# Mutations in a nanobody modelled against a Mycolicibacterium anti-sigma factor antagonist

Target, an anti-sigma factor antagonist from Mycolicibacterium: MPRDLLTTRVRRLAGDITVLSVDGEIDLATAGILDAAVADATATASHAVVVDLTGVDFMGSAGLRILAQTHERLVPTTFVVVTDRAATRRPIEVTGLTELFSTFATLDAALAAVRRDPDDS

Starting nanobody (VHH), 116 residues: QVQLVESGGGLVRTGGSLRLSCAASGSIFPIKILKWYRQAPGLQREWIATILKSGAAFYASSVEGRFTGSRENEETVYLYLNNLEPEDTAVYYCEVRFTGSSEDYWGQGTQVTVSS

The site comprised target residues L64, R65, A68, Q69, H71, E72, V94, T95, L97, E99 and L100 in helices, and G96 in a loop. Every structure and effect described here was predicted, and none was measured.

All mutations were in the nanobody, whose numbering runs sequentially along the chain and follows no antibody scheme. Each mutant was made from and compared with the template, the best design up to that point.

## CDR1 and the contact with target T95

The first mutant changed I to T at position 28, a CDR1 residue with no lasting contact with the target. Per the model, this probably did not alter affinity, and the template was kept. T28 also stayed clear of the target, so its added polarity presumably mattered little.

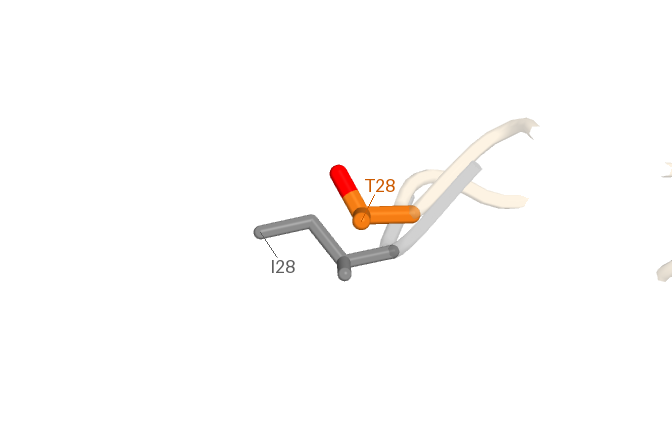
I to T at position 28, with no target residue near enough to draw; close-ups show old side chains in gray, new ones in orange and target residues in blue. Here and below, any dashes link polar atoms that lie close in one sampled model; a bond that most other predictions lack is treated as absent in the text.

The next mutation was S to T at position 54 in CDR2, where serine rested against target T95 and hydrogen-bonded to its backbone. The prediction was a better binder, which became the template. T54 kept both interactions. Its extra methyl group may have improved the fit or steadied the hydroxyl, although the contacts showed no difference.

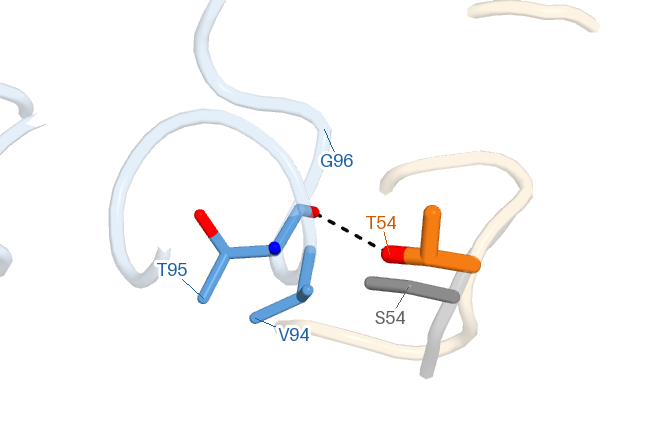
S to T at position 54, with target V94, T95 and G96.

In CDR1, K32 lay against target E99 and formed a salt bridge with it. After K to R at position 32, modelled binding moved neither up nor down, and lysine was retained. Arginine made the same contacts, suggesting that either long, positive side chain could serve this glutamate.

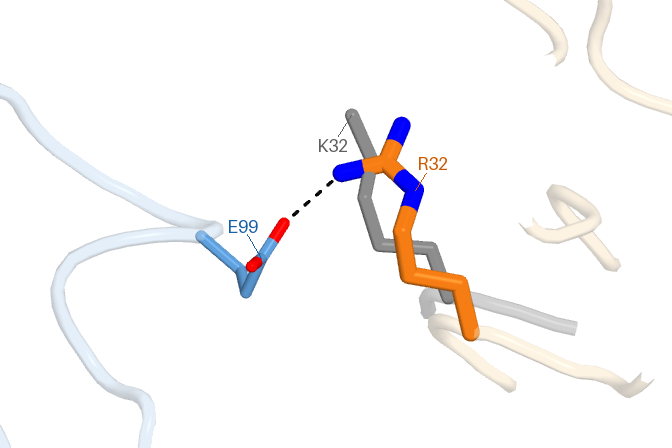
K to R at position 32, with target E99.

## CDR2 and the hydrophobic patch

L to K at position 52 replaced a CDR2 leucine that sat against target G96, L97 and L100. The complex was predicted to be far less stable, and the mutation was dropped. No reliable binding arrangement emerged. The likely cost was exchanging a close nonpolar fit for a charge with no partner on this patch.

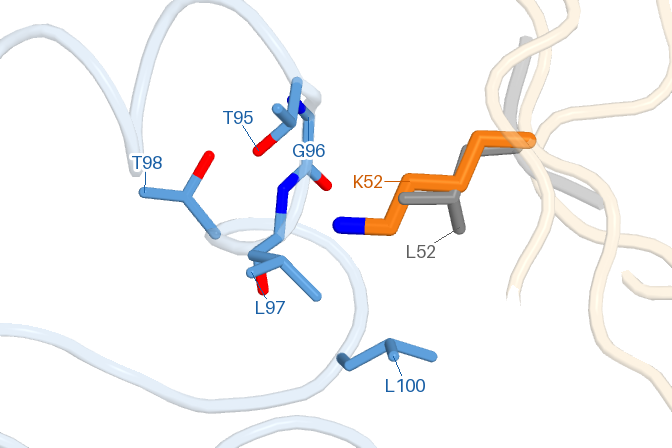
L to K at position 52, overlaid on the template's pose, with target T95, G96, L97, T98 and L100.

One mutant combined A to H at position 56, F to D at position 58 and Y to R at position 59. In the template, A56 touched target T95, F58 covered target L64, R65, A68 and L97, and the backbone of Y59 hydrogen-bonded to target Q69. The computed result was a large loss of binding, so the set was discarded. The model could not place this nanobody with confidence. Replacing a broad aromatic ring with a small acid was a plausible cause, but crowding by H56 or the charge of R59 could have contributed.

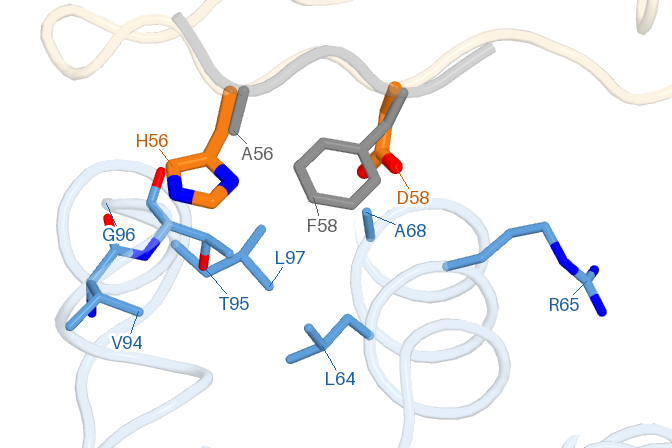
F to D at position 58 and A to H at position 56, overlaid on the template's pose, with target L64, R65, A68, T95 and L97 among the residues drawn.

K to L at position 53 altered a CDR2 residue that was not consistently touching the target. Predicted affinity came out about even with the template, which stayed in place. Leucine found no regular partner either, so this position appeared to contribute little in that background.

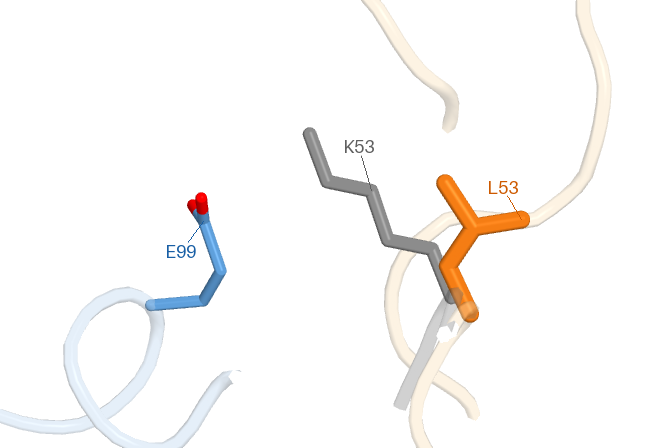
K to L at position 53, with target E99.

F to Y at position 58 added a hydroxyl to the ring lying over target L64, R65, A68 and L97. The model indicated that affinity probably did not change, and phenylalanine was kept. Tyrosine covered the same residues, which suggested that the ring did the work and the hydroxyl was merely tolerated.

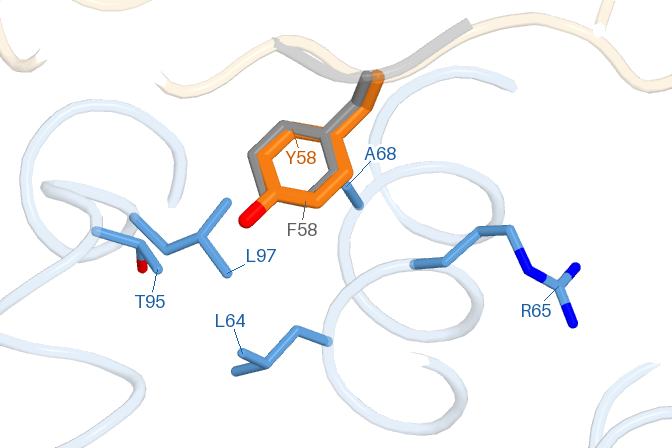
F to Y at position 58, with target L64, R65, A68, T95 and L97.

Y to F at position 59 removed a hydroxyl from the residue whose backbone bonded to target Q69. The prediction was essentially no change in binding, and the mutation was not adopted. The hydrogen bond persisted, as expected for one made by the main chain.

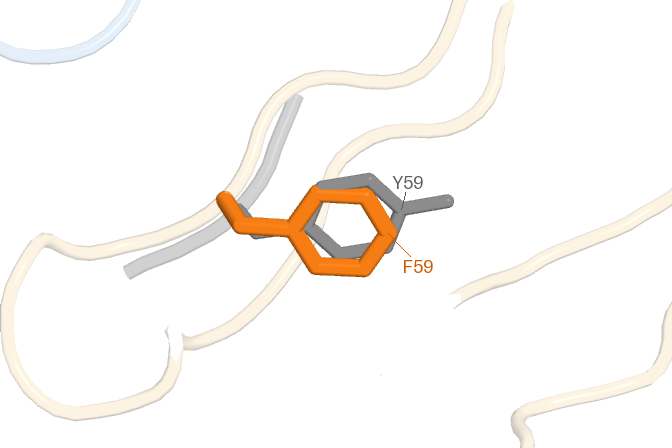
Y to F at position 59, with no target residue near enough to draw.

K to R at position 32 and F to Y at position 58 were then joined by Y to K at position 59. The original residues held, respectively, the salt bridge to target E99, the patch around target L64 and L97, and the backbone bond to target Q69. Modelled binding moved downward, and the template stood. All these contacts survived, so they did not explain the decline. Because the first two mutations had each been neutral alone, suspicion fell on K59, though an effect of the combination could not be excluded.

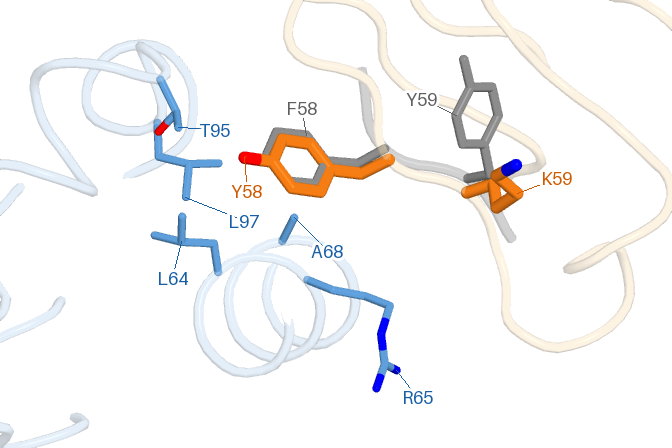
F to Y at position 58 and Y to K at position 59, with target L64, R65, A68, T95 and L97.

L to D at position 52 put an acid in place of the leucine contacting target G96, L97 and L100. The complex was expected to be much less stable, and leucine was retained. The model gave no dependable docking. Aspartate is short and costly to strip of water, and like lysine it probably suited this nonpolar surface poorly.

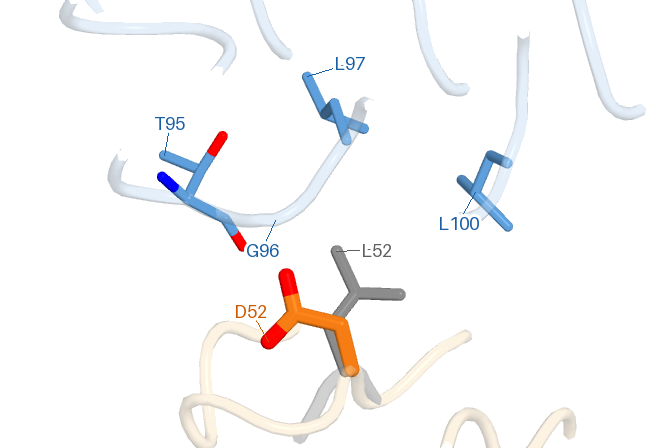
L to D at position 52, overlaid on the template's pose, with target T95, G96, L97 and L100.

L to G at position 52 removed that same side chain altogether. The predicted result was a severe loss of binding, and this mutant was also set aside. Its placement on the target was uncertain. Since glycine adds no charge, the loss of leucine's hydrophobic bulk was the simplest explanation common to all three substitutions.

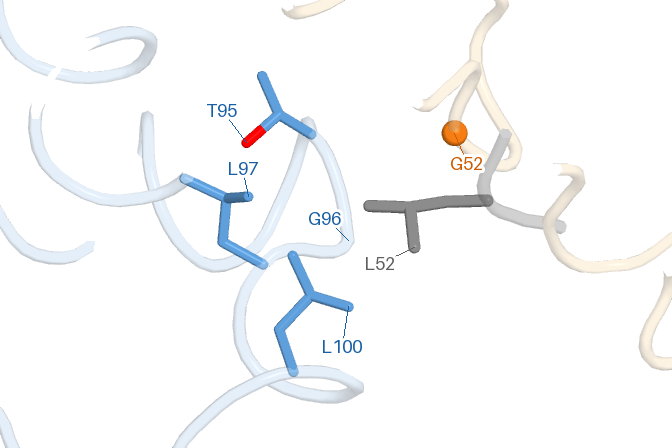
L to G at position 52, with target T95, G96, L97 and L100.

## The acidic residues E72 and E99 of the target

T to V at position 50 changed a CDR2 threonine that hydrogen-bonded to target E72 and touched target L100. Predicted affinity came out ahead, and this mutant became the template. Valine gave up the hydrogen bond but kept the contact with L100. A methyl in place of the hydroxyl probably suited the neighboring leucine better, while target E72 still had a salt bridge to nanobody K35.

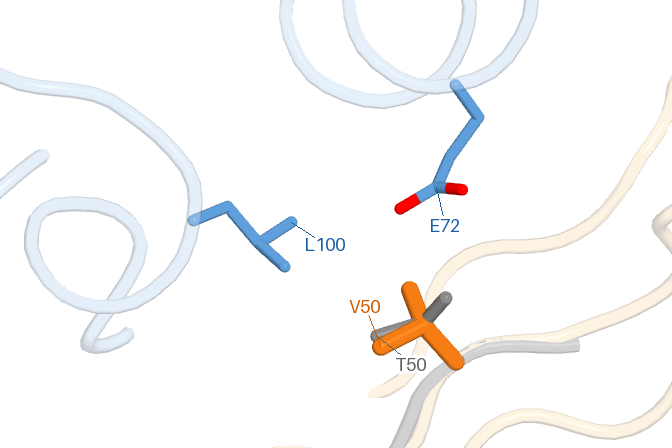
T to V at position 50, with target E72 and L100.

K to R at position 32, the salt-bridge partner of target E99, was repeated on the new template. Per the model, it probably left affinity unchanged, and it was not carried forward. R32 kept the salt bridge but no longer nestled against E99, while nanobody framework residue E64 settled against target R65. These small shifts apparently had little net effect.

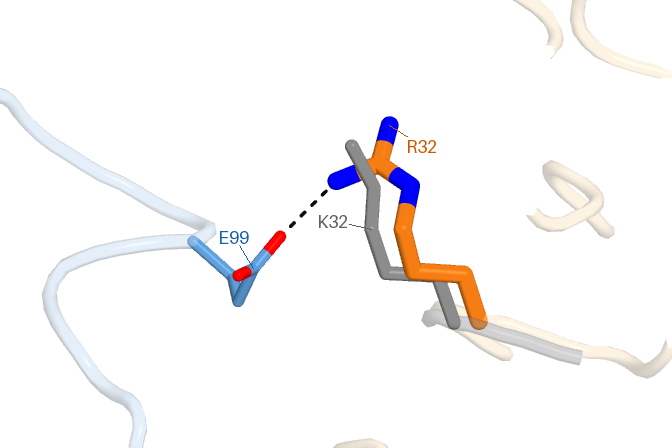
K to R at position 32, with target E99.

Another mutant carried K to N at position 35 in CDR1, L to W at position 52 and F to Y at position 58. K35 had lain against target E72 in a salt bridge, L52 against target G96, L97 and L100, and F58 against target L64, R65, A68 and L97. The prediction was a far worse binder, which was discarded. No trustworthy complex was obtained. Y58 had been tolerated earlier, so the lost charge at 35 and the bulk of tryptophan at 52 were the likelier causes, but they were not separated.

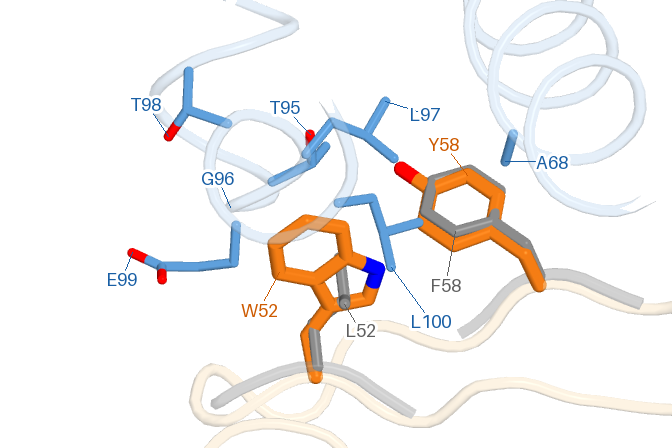
F to Y at position 58 and L to W at position 52, overlaid on the template's pose, with target A68, G96, L97 and L100 among the residues drawn.

K to H at position 35, V to M at position 50 and F to L at position 58 were made together. They altered the salt bridge to target E72, the contact with target L100 and the ring spanning target L64, R65, A68 and L97. Computed binding moved sharply downward, and the template was kept.

The nanobody shifted on the target. H35 touched target Q69 and E72 and hydrogen-bonded to the latter, M50 lay against target R65 and A68, and L58 reached only target L64. Nanobody I33 and W47 gained contacts with target E72 and R65, respectively, but K32 and I33 lost their hold on target E99. The new contacts apparently did not compensate, and no single mutation could be blamed.

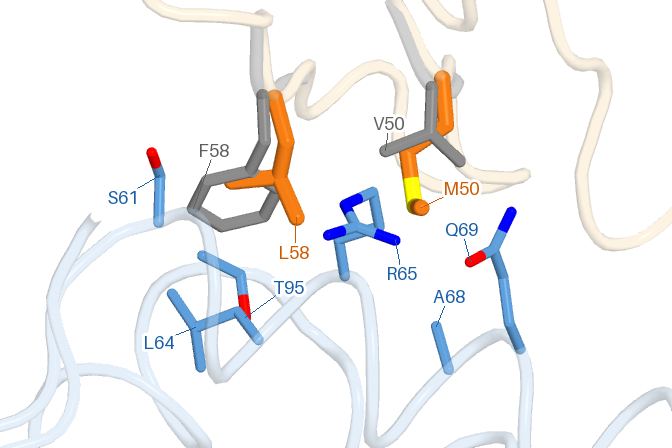
F to L at position 58 and V to M at position 50, with the old binder overlaid on the new pose and target S61, L64, R65, A68, Q69 and T95 drawn.

K to R at position 32 was next combined with Y to M at position 59 and D to S at position 104. K32 had paired with target E99, Y59 had bonded through its backbone to target Q69, and D104 in CDR3 had no persistent target contact. The complex was predicted to be more stable, and all three mutations entered the template.

R32 and M59 preserved the earlier contacts, S104 remained away from the target, and nanobody E64 again settled against target R65. That contact had also appeared with R32 alone, without benefit, so it did not readily explain the gain. M59, the removal of a negative charge at 104 or the combination may have been responsible.

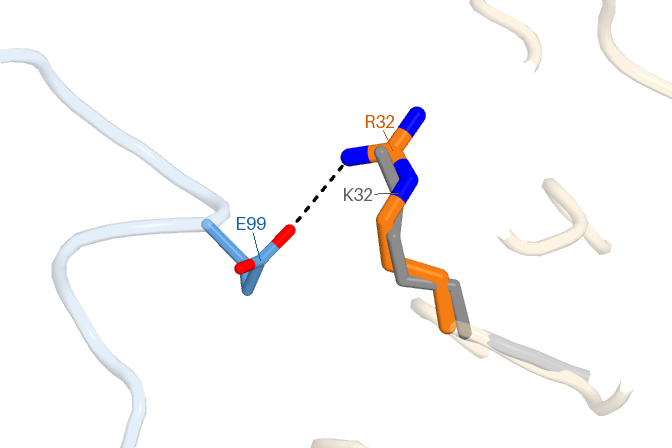
K to R at position 32, with target E99.

## The surface around target T95 and L97

L to D at position 52 was combined with A to Q at position 56 and F to I at position 58. L52 had contacted target G96, L97 and L100, and A56 target T95, while F58 by now reached target T95 as well as L64, R65, A68 and L97. The modelled result was a large loss of binding, and the mutant was rejected. No convincing binding mode was found. D52 had been very unfavorable alone and could have accounted for this, leaving the effects of Q56 and I58 unknown.

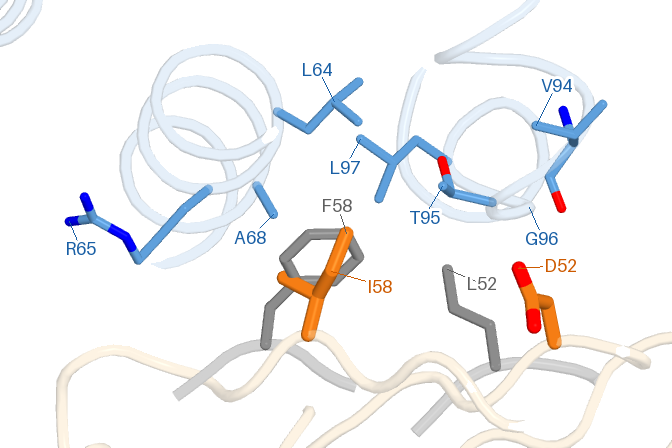
F to I at position 58 and L to D at position 52, with target L64, R65, A68, V94, T95, G96 and L97.

A further mutant changed R to Y at position 32, L to T at position 52 and F to H at position 58. These residues had supplied the salt bridge to target E99 and the nonpolar contacts on both sides of target L97. Predicted affinity came out far behind, and the template was unchanged. The model could not settle on a position for the nanobody. Losing a charge pair while making both hydrophobic residues smaller and more polar was a likely explanation, though their shares were unresolved.

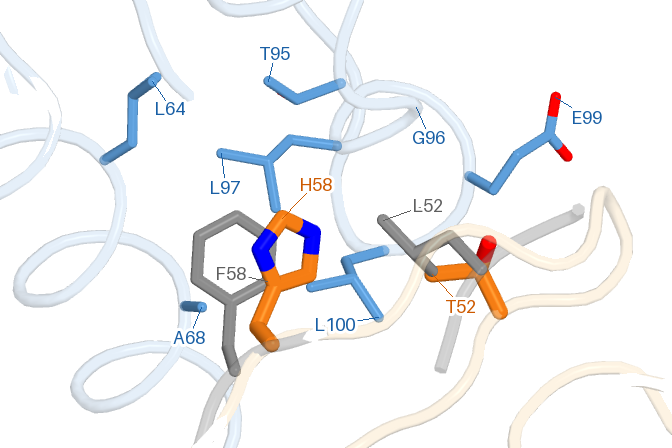
F to H at position 58 and L to T at position 52, with target L64, A68, T95, G96, L97, E99 and L100.

## The resulting complex

The best design overall: QVQLVESGGGLVRTGGSLRLSCAASGSIFPIRILKWYRQAPGLQREWIAVILKTGAAFMASSVEGRFTGSRENEETVYLYLNNLEPEDTAVYYCEVRFTGSSESYWGQGTQVTVSS

It carried K to R at position 32, T to V at position 50, S to T at position 54, Y to M at position 59 and D to S at position 104. It was predicted to bind far better than the starting nanobody, with a confidently modelled interface. In this complex, nanobody K53 also formed a salt bridge with target E99, I33 touched target E99 and L100, and framework W47 lay against target Q69 and E72.

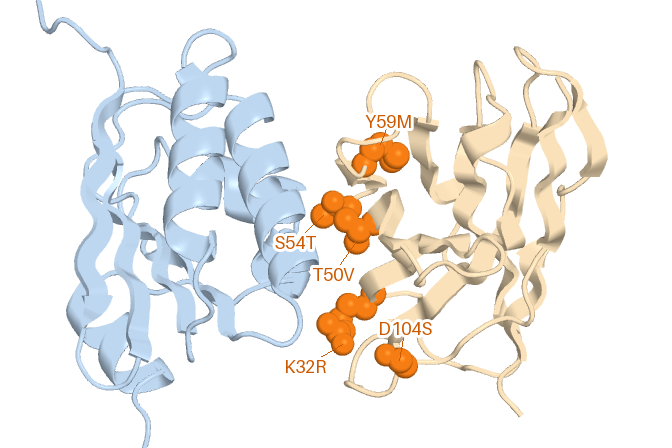
The whole final complex, with the target in pale blue, the nanobody in pale orange and side chains that differ from the start as orange spheres.

## What the target wants from a binder

The predictions favored a hydrophobic center supplied by CDR2: leucine at 52 against target G96, L97 and L100, valine at 50 beside target L100, and phenylalanine or tyrosine at 58 over target L64, R65, A68 and L97. At target T95, they favored threonine over serine at 54, with the small A56 retained alongside.

Around this center, the favored designs matched the target's charges, with lysine or arginine at 32 for target E99, lysine at 35 for target E72 and glutamate at 64 for target R65. The need for the last two was not tested in isolation. Position 59 bonded through its backbone and accepted tyrosine, phenylalanine or, in combination, methionine. Position 28 tolerated threonine, and CDR3 made no steady contact.

The predictions argued most clearly against a charge or a missing side chain at 52. Nonaromatic residues or histidine at 58, a positive charge at 59 and replacement of K35 also accompanied predicted losses, but only in combined mutants, so those cautions were less certain.